# Designing a minibinder against a bacterial four-helix bundle

A tyrosine sits in a loop near the start of this target, a bacterial four-helix bundle protein. Beside that aromatic ring lies a helical surface rich in glutamate and lysine, interrupted by isoleucines.

Target: MTTSKYDLEDRAFNFAADVRLFCKNLTKSLINMDDIKQVIRSSGSVGANYIEANEPLGAKDFKMRLKIARKEAKESRYWLKLIKISSEIEEVNKIEELIQEATELNKILSSIINKAKD

Starting binder, 65 residues in two helices: MTREEIKEAIEAVYKEIRPLRKQITEIIMESGGGDPEAQKRINALMDAEAPLREFLRYLEAELAQ

Backbone model:
């Protein structure tokens, strides 16, 4: 089976990967260590819950899993904003683009949730 | 490349990636994502984004050195 269709899974994976690469290069401090731990968890959870939403046997929980994924995208945005304040960042374009991507994931997930009647 | 040149290149790549990502978002919000024609448009945008993301990761690794 070849890859044939857009799946938000790839986009969510790339978001989580980019967050990890960004955090890898941050100087860790007492102030930002917990925020980093939190964003690593939340950014990975976006894709993980999207995958769970698409499990055939979990169809009745589809909207609930998508709402959890959306919550994790909102939470990721929050932690990124805190990290931006609490950390020494040489190149700010990266953190700004990560914040924007979390916003985009939220918009996409909201649209899917709203159109998933029943 | 100097650090400043790497930073400028990173910024330029993000300027190219952002509209691709935004267009994908808009197509999904407009169509709901299940439409085969919408899917073809999204796939083309993803194909355009992929090499830019690969180049971006290279540039970011260079900056981290």
């Amino acid at each position: 089976m070849t890859t044939s269709k857009y799946d938000l899974e790839d986009r969510a994976f790339n978001f989580a990967a980019d967050v990890r690469l960004f955090c890898k290069n941050l100087t860790k401090s007492l102030i930002n260590m917990d925020d980093i731990k939190q964003v690593i968890r939340s950014s990975g959870s976006v894709g993980a819950n999207y995958i769970e939403a698409n499990e055939p046997l979990g169809a009745k929980d589809f909207k609930m899993r998508l709402k959890i994924a959306r919550k994790e995208a909102k939470e990721s945005r929050y932690w990124l904003k805190l990290i931006k304040i609490s950390s020494e960042i040489e190149e700010v374009n990266k953190i700004e683009e990560l914040i924007q991507e979390a916003t985009e994931l939220n918009k996409i997930l909201s649209s899917i949730i709203n159109k998933a009647k029943d | 490349m100097t650090r400043e040149e790497i930073k400028e290149a990173i910024e330029a790549v993000y300027k190219e990636i952002r509209p691709l990502r935004k267009q994908i978002t808009e197509i999904i919000m407009e169509s709901g994502g299940g439409d085969p024609e919408a899917q073809k448009r999204i796939n083309a945008l993803m194909d355009a984004e992929a090499p830019l993301r690969e180049f971006l990761r290279y540039l970011e690794a260079e900056l981290a050195q």

Every structure and binding outcome here comes from a predictive model, with no measurement behind it. Substitutions are always in the binder, and each candidate is compared with the working design, the best one so far.

## K22M/I28Y/M29V

Q: What does K22M/I28Y/M29V do to the starting binder?

A: The modelled interaction gets stronger, and all three substitutions enter the working design. I28 packs against target Y6 and I108. Y28 keeps I108 and hydrogen-bonds to the backbone of target L8, plausibly because tyrosine offers both a greasy ring and a polar tip. V29 retains methionine's packing on target K107 and S111, adding a backbone hydrogen bond to S111. Position 22 only grazes target E104 either way.

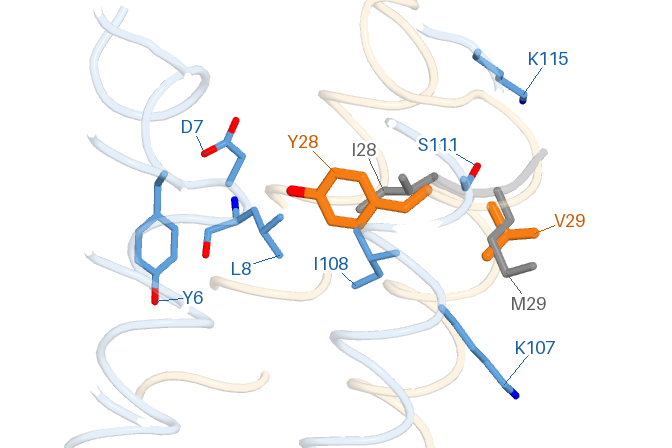
I28Y and M29V near target Y6, L8, I108 and S111, with old side chains gray, new ones orange and target residues blue. In every panel, a dashed line is a polar contact in that particular model; some don't hold up in repeat predictions, and the text doesn't count them.

## Y14Q/I17H/Y28D

Q: How does the more polar Y14Q/I17H/Y28D fare?

A: It is far less likely to bind, by the model, which cannot place it reliably. Y14 lies against target N93, K94 and E97, Y28 against target I108, and I17 has no stable partner. Removing both rings probably sacrifices packing at well-separated parts of the site.

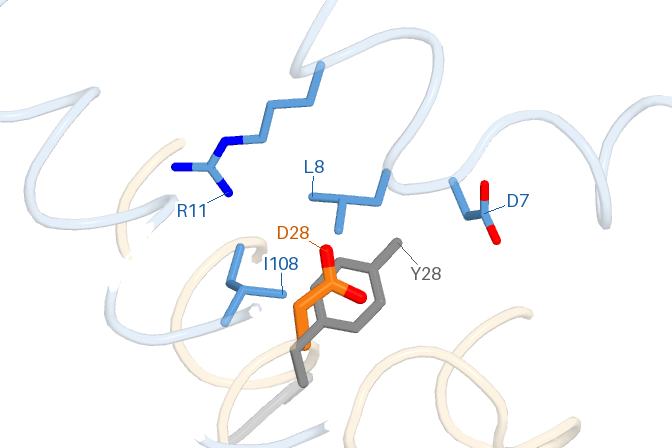
Y28D overlaid on the earlier pose, near target L8, R11 and I108.

## I24L/V29L

Q: What comes of the leucines in I24L/V29L?

A: Predicted affinity is about the same, so the working design stands. Position 24 still just brushes target R11. L29 keeps target K107 but gives up valine's contacts with target S111 and K115, suggesting some latitude here.

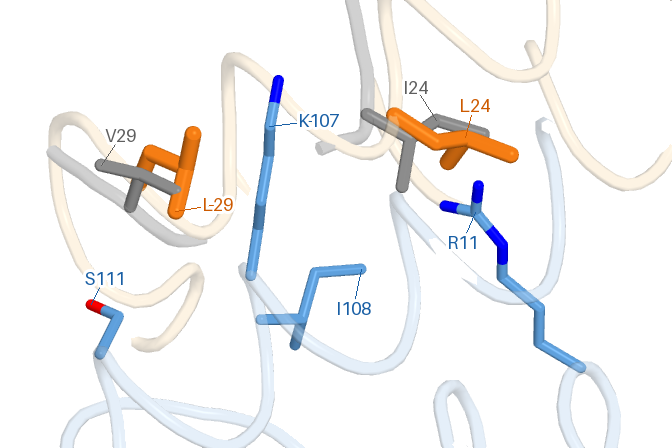
I24L and V29L beside target R11, K107 and S111.

## R3Q/M22L/R53Q

Q: What happens with R3Q/M22L/R53Q?

A: Predicted affinity is much lower, and the binder's placement becomes uncertain. R3 forms a salt bridge with target E90, and R53 with target D18, while M22 hardly meets the target. Neutral glutamine cannot make either bridge, a possible cause, although no substitution is tested alone.

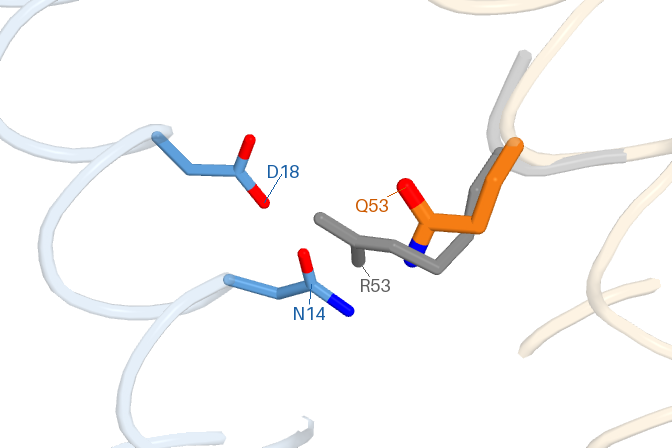
R53Q overlaid on the earlier pose, near target N14 and D18.

## R21K/Y28D/M46Y

Q: Where does R21K/Y28D/M46Y lead?

A: The modelled interaction gets far weaker, with no dependable pose. In the working design, R21 pairs with target E97 and M46 rests on target Y6 and D7. Y28D, shared with an earlier setback, is the natural suspect: a short, charged aspartate is a poor substitute for a ring against target I108.

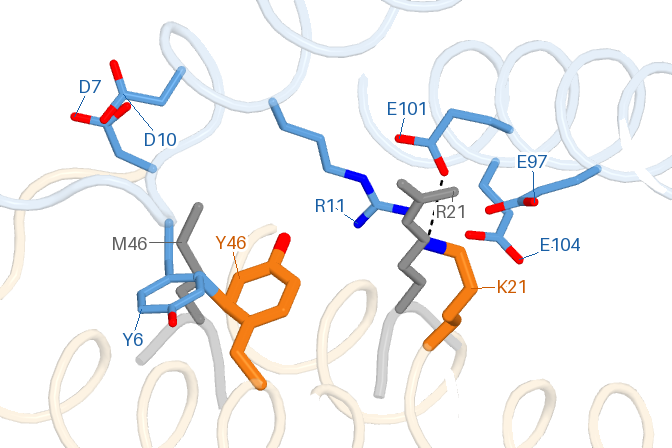
R21K and M46Y near target Y6, D7, R11 and E97.

## R3N/Y14K/R21Y

Q: What is the effect of R3N/Y14K/R21Y?

A: The model rates binding much less likely and settles on no clear arrangement. The arginines that pair with target E90 and E97 both go, as does the Y14 ring. Lysine adds a positive charge, but at position 14 it may also repel target K94.

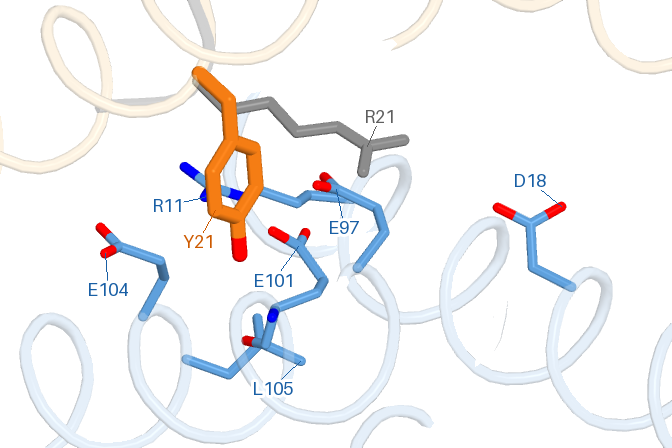
R21Y overlaid on the earlier pose, near target R11, E97 and E101.

## R18W/N43K

Q: How does R18W/N43K compare?

A: Predicted affinity is lower. R18 forms salt bridges with target E97, E101 and E104, whereas W18 simply packs against target Q100 and E104. K43 loses asparagine's faint contact with target S4 and Y6. A bulky indole may suit this polar patch poorly, but the lysine could also be responsible.

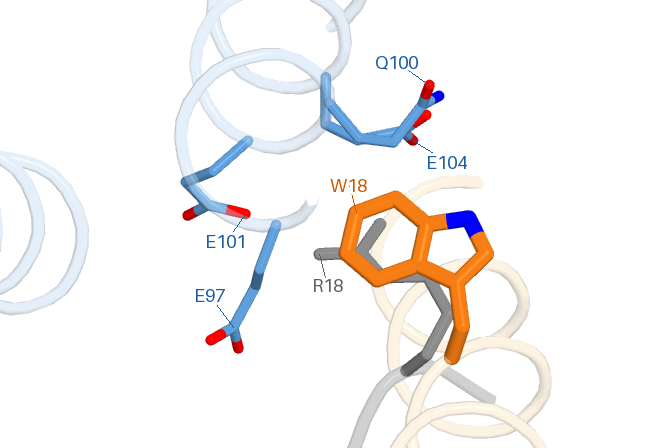
R18W among target E97, Q100, E101 and E104.

## E11T/M46Y

Q: What does the model make of E11T/M46Y?

A: This candidate is more likely to bind, by the model, and becomes the working design. E11 scarcely reaches target N93, but T11 hydrogen-bonds to it, as suits a hydroxyl beside an amide. Y46 keeps methionine's packing on target Y6, now between aromatic residues, and leaves target D7. The credit cannot be divided, but M46Y is evidently tolerable without R21K and Y28D.

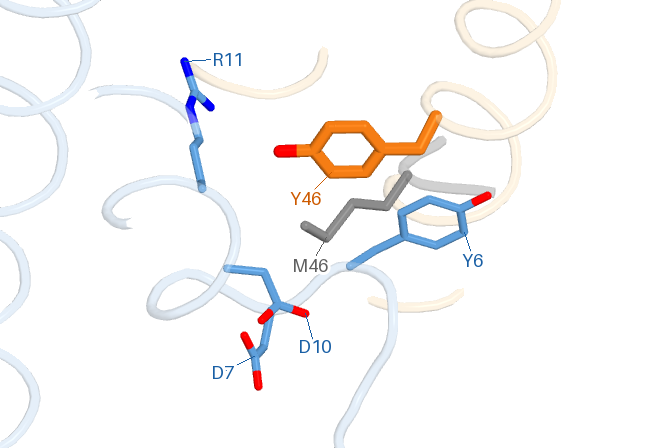
M46Y beside target Y6, D7, D10 and R11.

## I10R/V29W

Q: What do the larger side chains of I10R/V29W bring?

A: The modelled interaction is essentially unchanged, and neither is kept. R10 turns packing on target E91 into a salt bridge but approaches the like-charged target K94. W29 packs on target S110 and S111 in place of K107 and I108. Gains and losses may cancel.

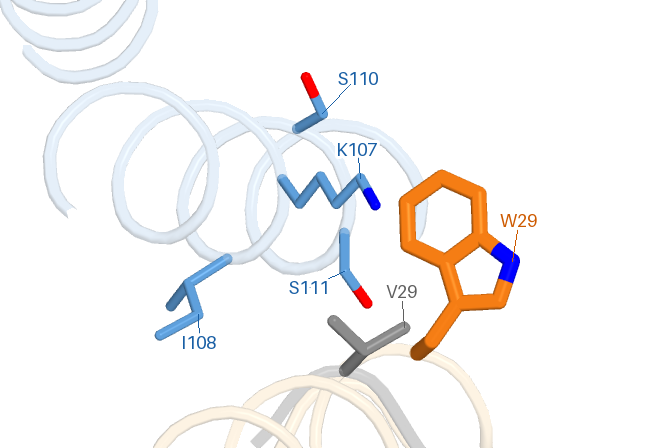
V29W near target K107, I108, S110 and S111.

## R3K/K7R

Q: What follows from exchanging basic residues in R3K/K7R?

A: The modelled interaction gets weaker. R7 preserves lysine's salt bridge with target E90, but K3 loses the one arginine makes. Further along, binder R18 loses its bridges to target E97 and E104. Conserving charge does not guarantee the same contacts, perhaps because reach and shape differ.

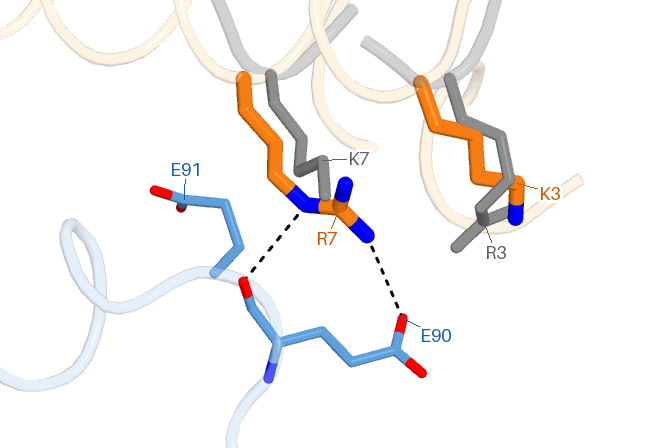
R3K and K7R beside target E90 and E91.

## T25H/Q39M

Q: How does T25H/Q39M turn out?

A: Predicted affinity is lower, and the binder adopts a different pose. T25 hydrogen-bonds to target R11 and E104 while packing on E104 and I108. H25 instead lies against target G44, and M39 loses glutamine's light touch on target Y6. Threonine's compact hydroxyl and methyl probably fit the original mixed surface in a way that a ring cannot.

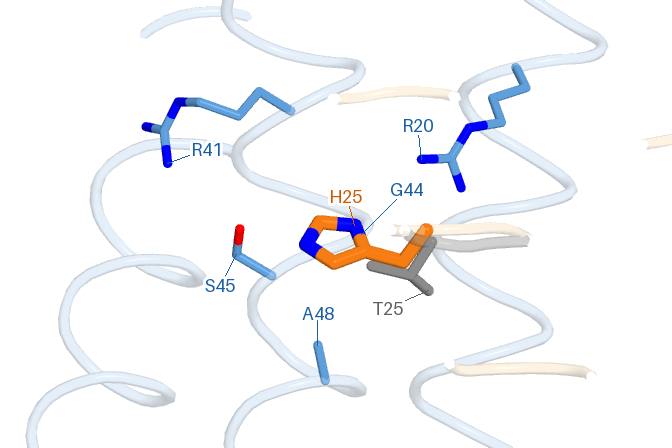
T25H with the two binders superimposed, near target R41, G44 and S45.

## R18I/G33V/A38G

Q: What results from R18I/G33V/A38G?

A: Predicted affinity is much higher, and all three are carried forward. I18 only skims target Q100, surrendering arginine's bridges to target E97 and E104. In the binder's loop, V33 packs on target I112 where glycine had no lasting contact, and binder Y28 now packs on target L8. Position 38 stays clear of the target.

The added hydrophobic packing may explain the gain, though nothing isolates it. The R18 bridges prove dispensable here, so their loss alone is a doubtful explanation for earlier setbacks.

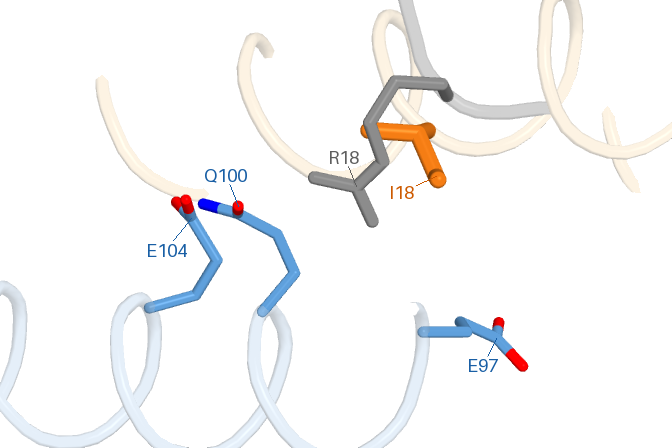
R18I near target E97, Q100 and E104.

## R21K/P51E

Q: What does R21K/P51E change?

A: Binding is about equally likely, by the model, and the working design stays. Like arginine, K21 pairs with target E101 while sitting near the positive target R11, and it adds a backbone hydrogen bond to R11. Position 51 remains off the interface.

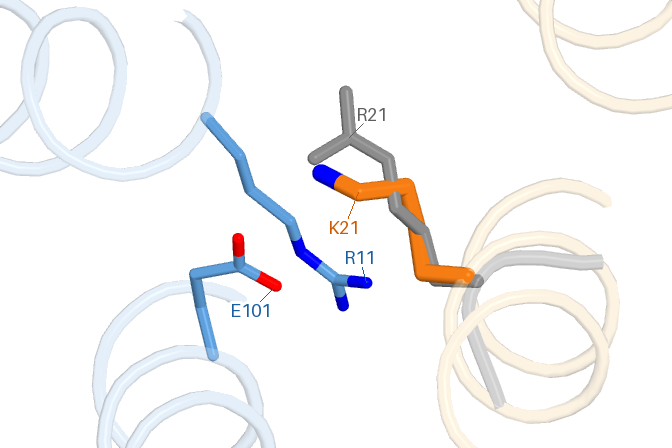
R21K beside target R11 and E101.

## I42F/N43Q

Q: How do the neighboring substitutions I42F/N43Q perform?

A: The modelled interaction gets much weaker. F42 packs on target Y6, which isoleucine only grazes, while Q43 largely loses asparagine's packing there. Binder Y28 lets go of target L8, and binder Q39 loses its hydrogen bond to the target Y6 backbone. Extra bulk may disturb the fit around this loop.

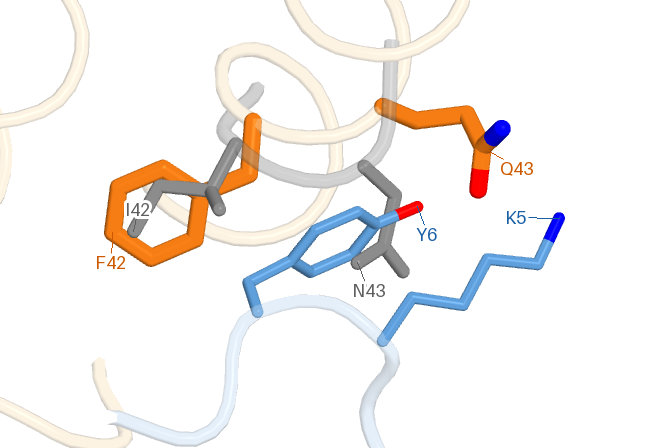
I42F and N43Q beside target K5 and Y6.

## K7R/I24V/Y28H

Q: What is the outcome of K7R/I24V/Y28H?

A: Binding becomes far less likely, by the model, and no trustworthy pose emerges. K7 now has no regular partner, and I24 only brushes target R11. Histidine is shorter and more polar than tyrosine, so it may fail to reproduce the Y28 contacts with target L8 and I108, though the other substitutions could contribute.

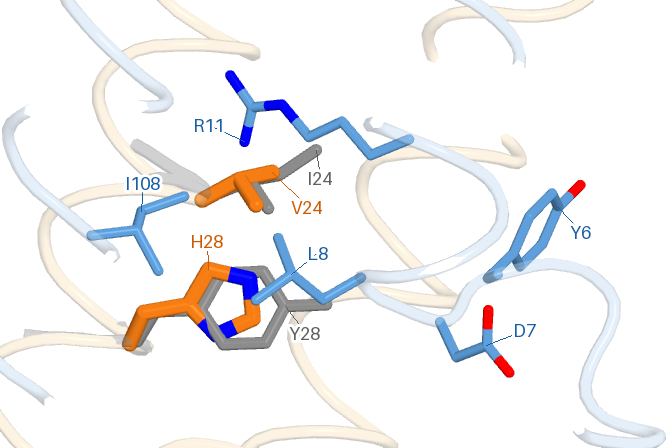
I24V and Y28H overlaid on the earlier pose, near target L8, R11 and I108.

## T11F/Y46M/R53P

Q: What does T11F/Y46M/R53P do?

A: Predicted affinity is far lower, with the pose unresolved. F11 cannot supply threonine's hydrogen bond to target N93, and M46 removes the ring against target Y6. P53 eliminates a salt bridge, now with target E97, and proline may also kink the second helix.

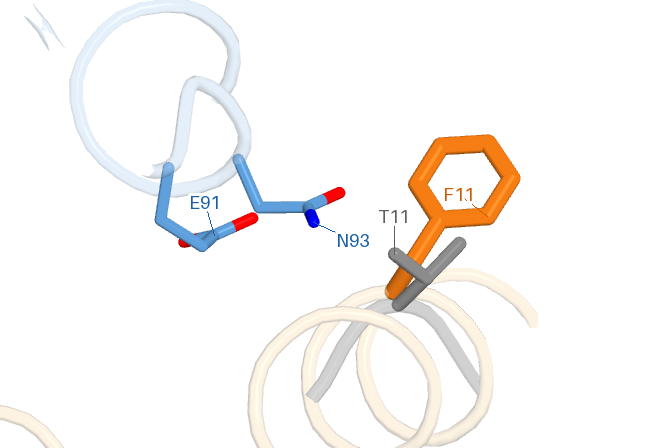
T11F overlaid on the earlier pose, near target E91 and N93.

## R21K/E60Q

Q: How does R21K/E60Q fare?

A: The modelled interaction holds roughly level, and neither substitution is adopted. K21 again maintains the bridge to target E101, while Q60 drops a marginal contact with target K94. Either basic side chain seems adequate at position 21.

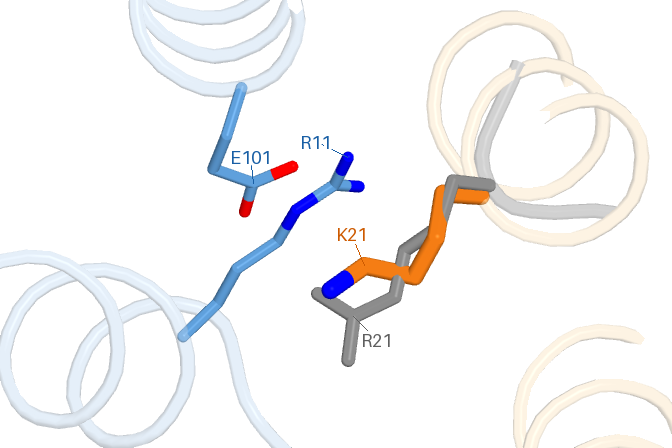
R21K near target R11 and E101.

## I24V/E30K/L63E

Q: What comes of I24V/E30K/L63E?

A: Predicted affinity is much lower, and the model finds no convincing placement. I24 and E30 only graze target R11 and K115, respectively, and L63 has no steady partner, so the contacts explain little. K30 might repel target K115. I24V also appears in an earlier large drop and might unsettle the binder's own fold.

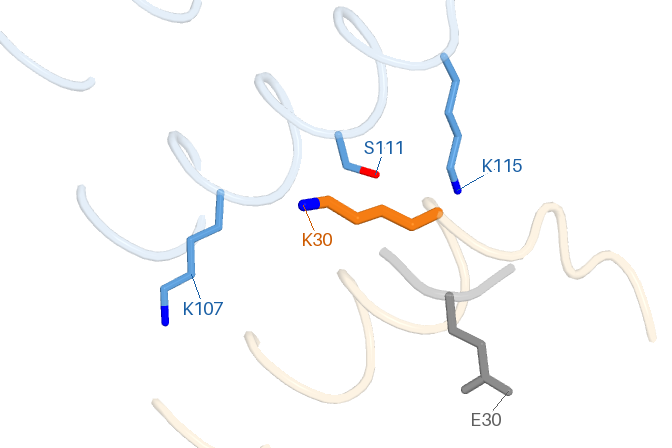
E30K overlaid on the earlier pose, near target K107, S111 and K115.

## What the target wants

The best design comes from the R18I/G33V/A38G candidate and also carries K22M/I28Y/M29V and E11T/M46Y. Its modelled interface is confident, and its predicted affinity is much higher than the starting binder's.

Final binder: MTREEIKEAITAVYKEIIPLRMQITEIYVESGVGDPEGQKRINALYDAEAPLREFLRYLEAELAQ

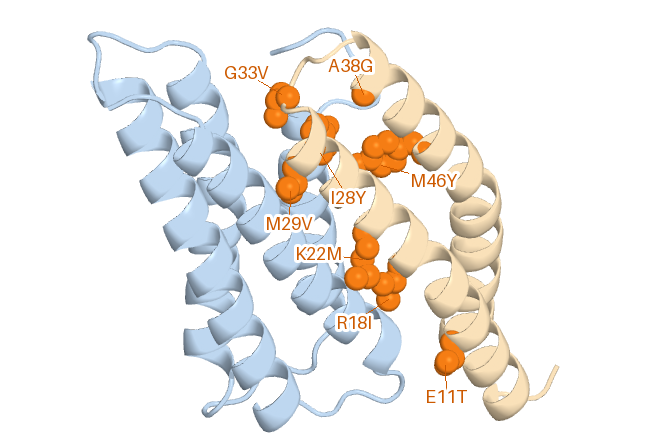
The final complex, with the target pale blue, the binder pale orange and side chains that differ from the start as orange spheres.

The predictions favor hydrophobic packing supported by well-placed hydrogen bonds, although grouped substitutions leave individual contributions uncertain. On the binder's first helix, they favor tyrosine at 28 against target L8 and I108, tyrosine at 14 across target N93, K94 and E97, and small hydroxyl side chains at 11 and 25 for target N93 and for R11 and E104. Position 21 accepts either arginine or lysine opposite target E101, and position 29 tolerates several hydrophobic sizes.

In the loop, the favored design sets valine at 33 against target I112. Its second helix surrounds target Y6 with Q39, N43, Y46 and D47, and pairs R53 with target E97.

The predictions discourage replacing either tyrosine on the first helix, putting a ring at 25, enlarging 42 and 43 together, or placing proline at 53. They also suggest caution with tryptophan at 18, valine at 24 and charge reversal at 30. Despite the target's many charges, the model does not consistently reward extra salt bridges, and a close fit appears to matter more.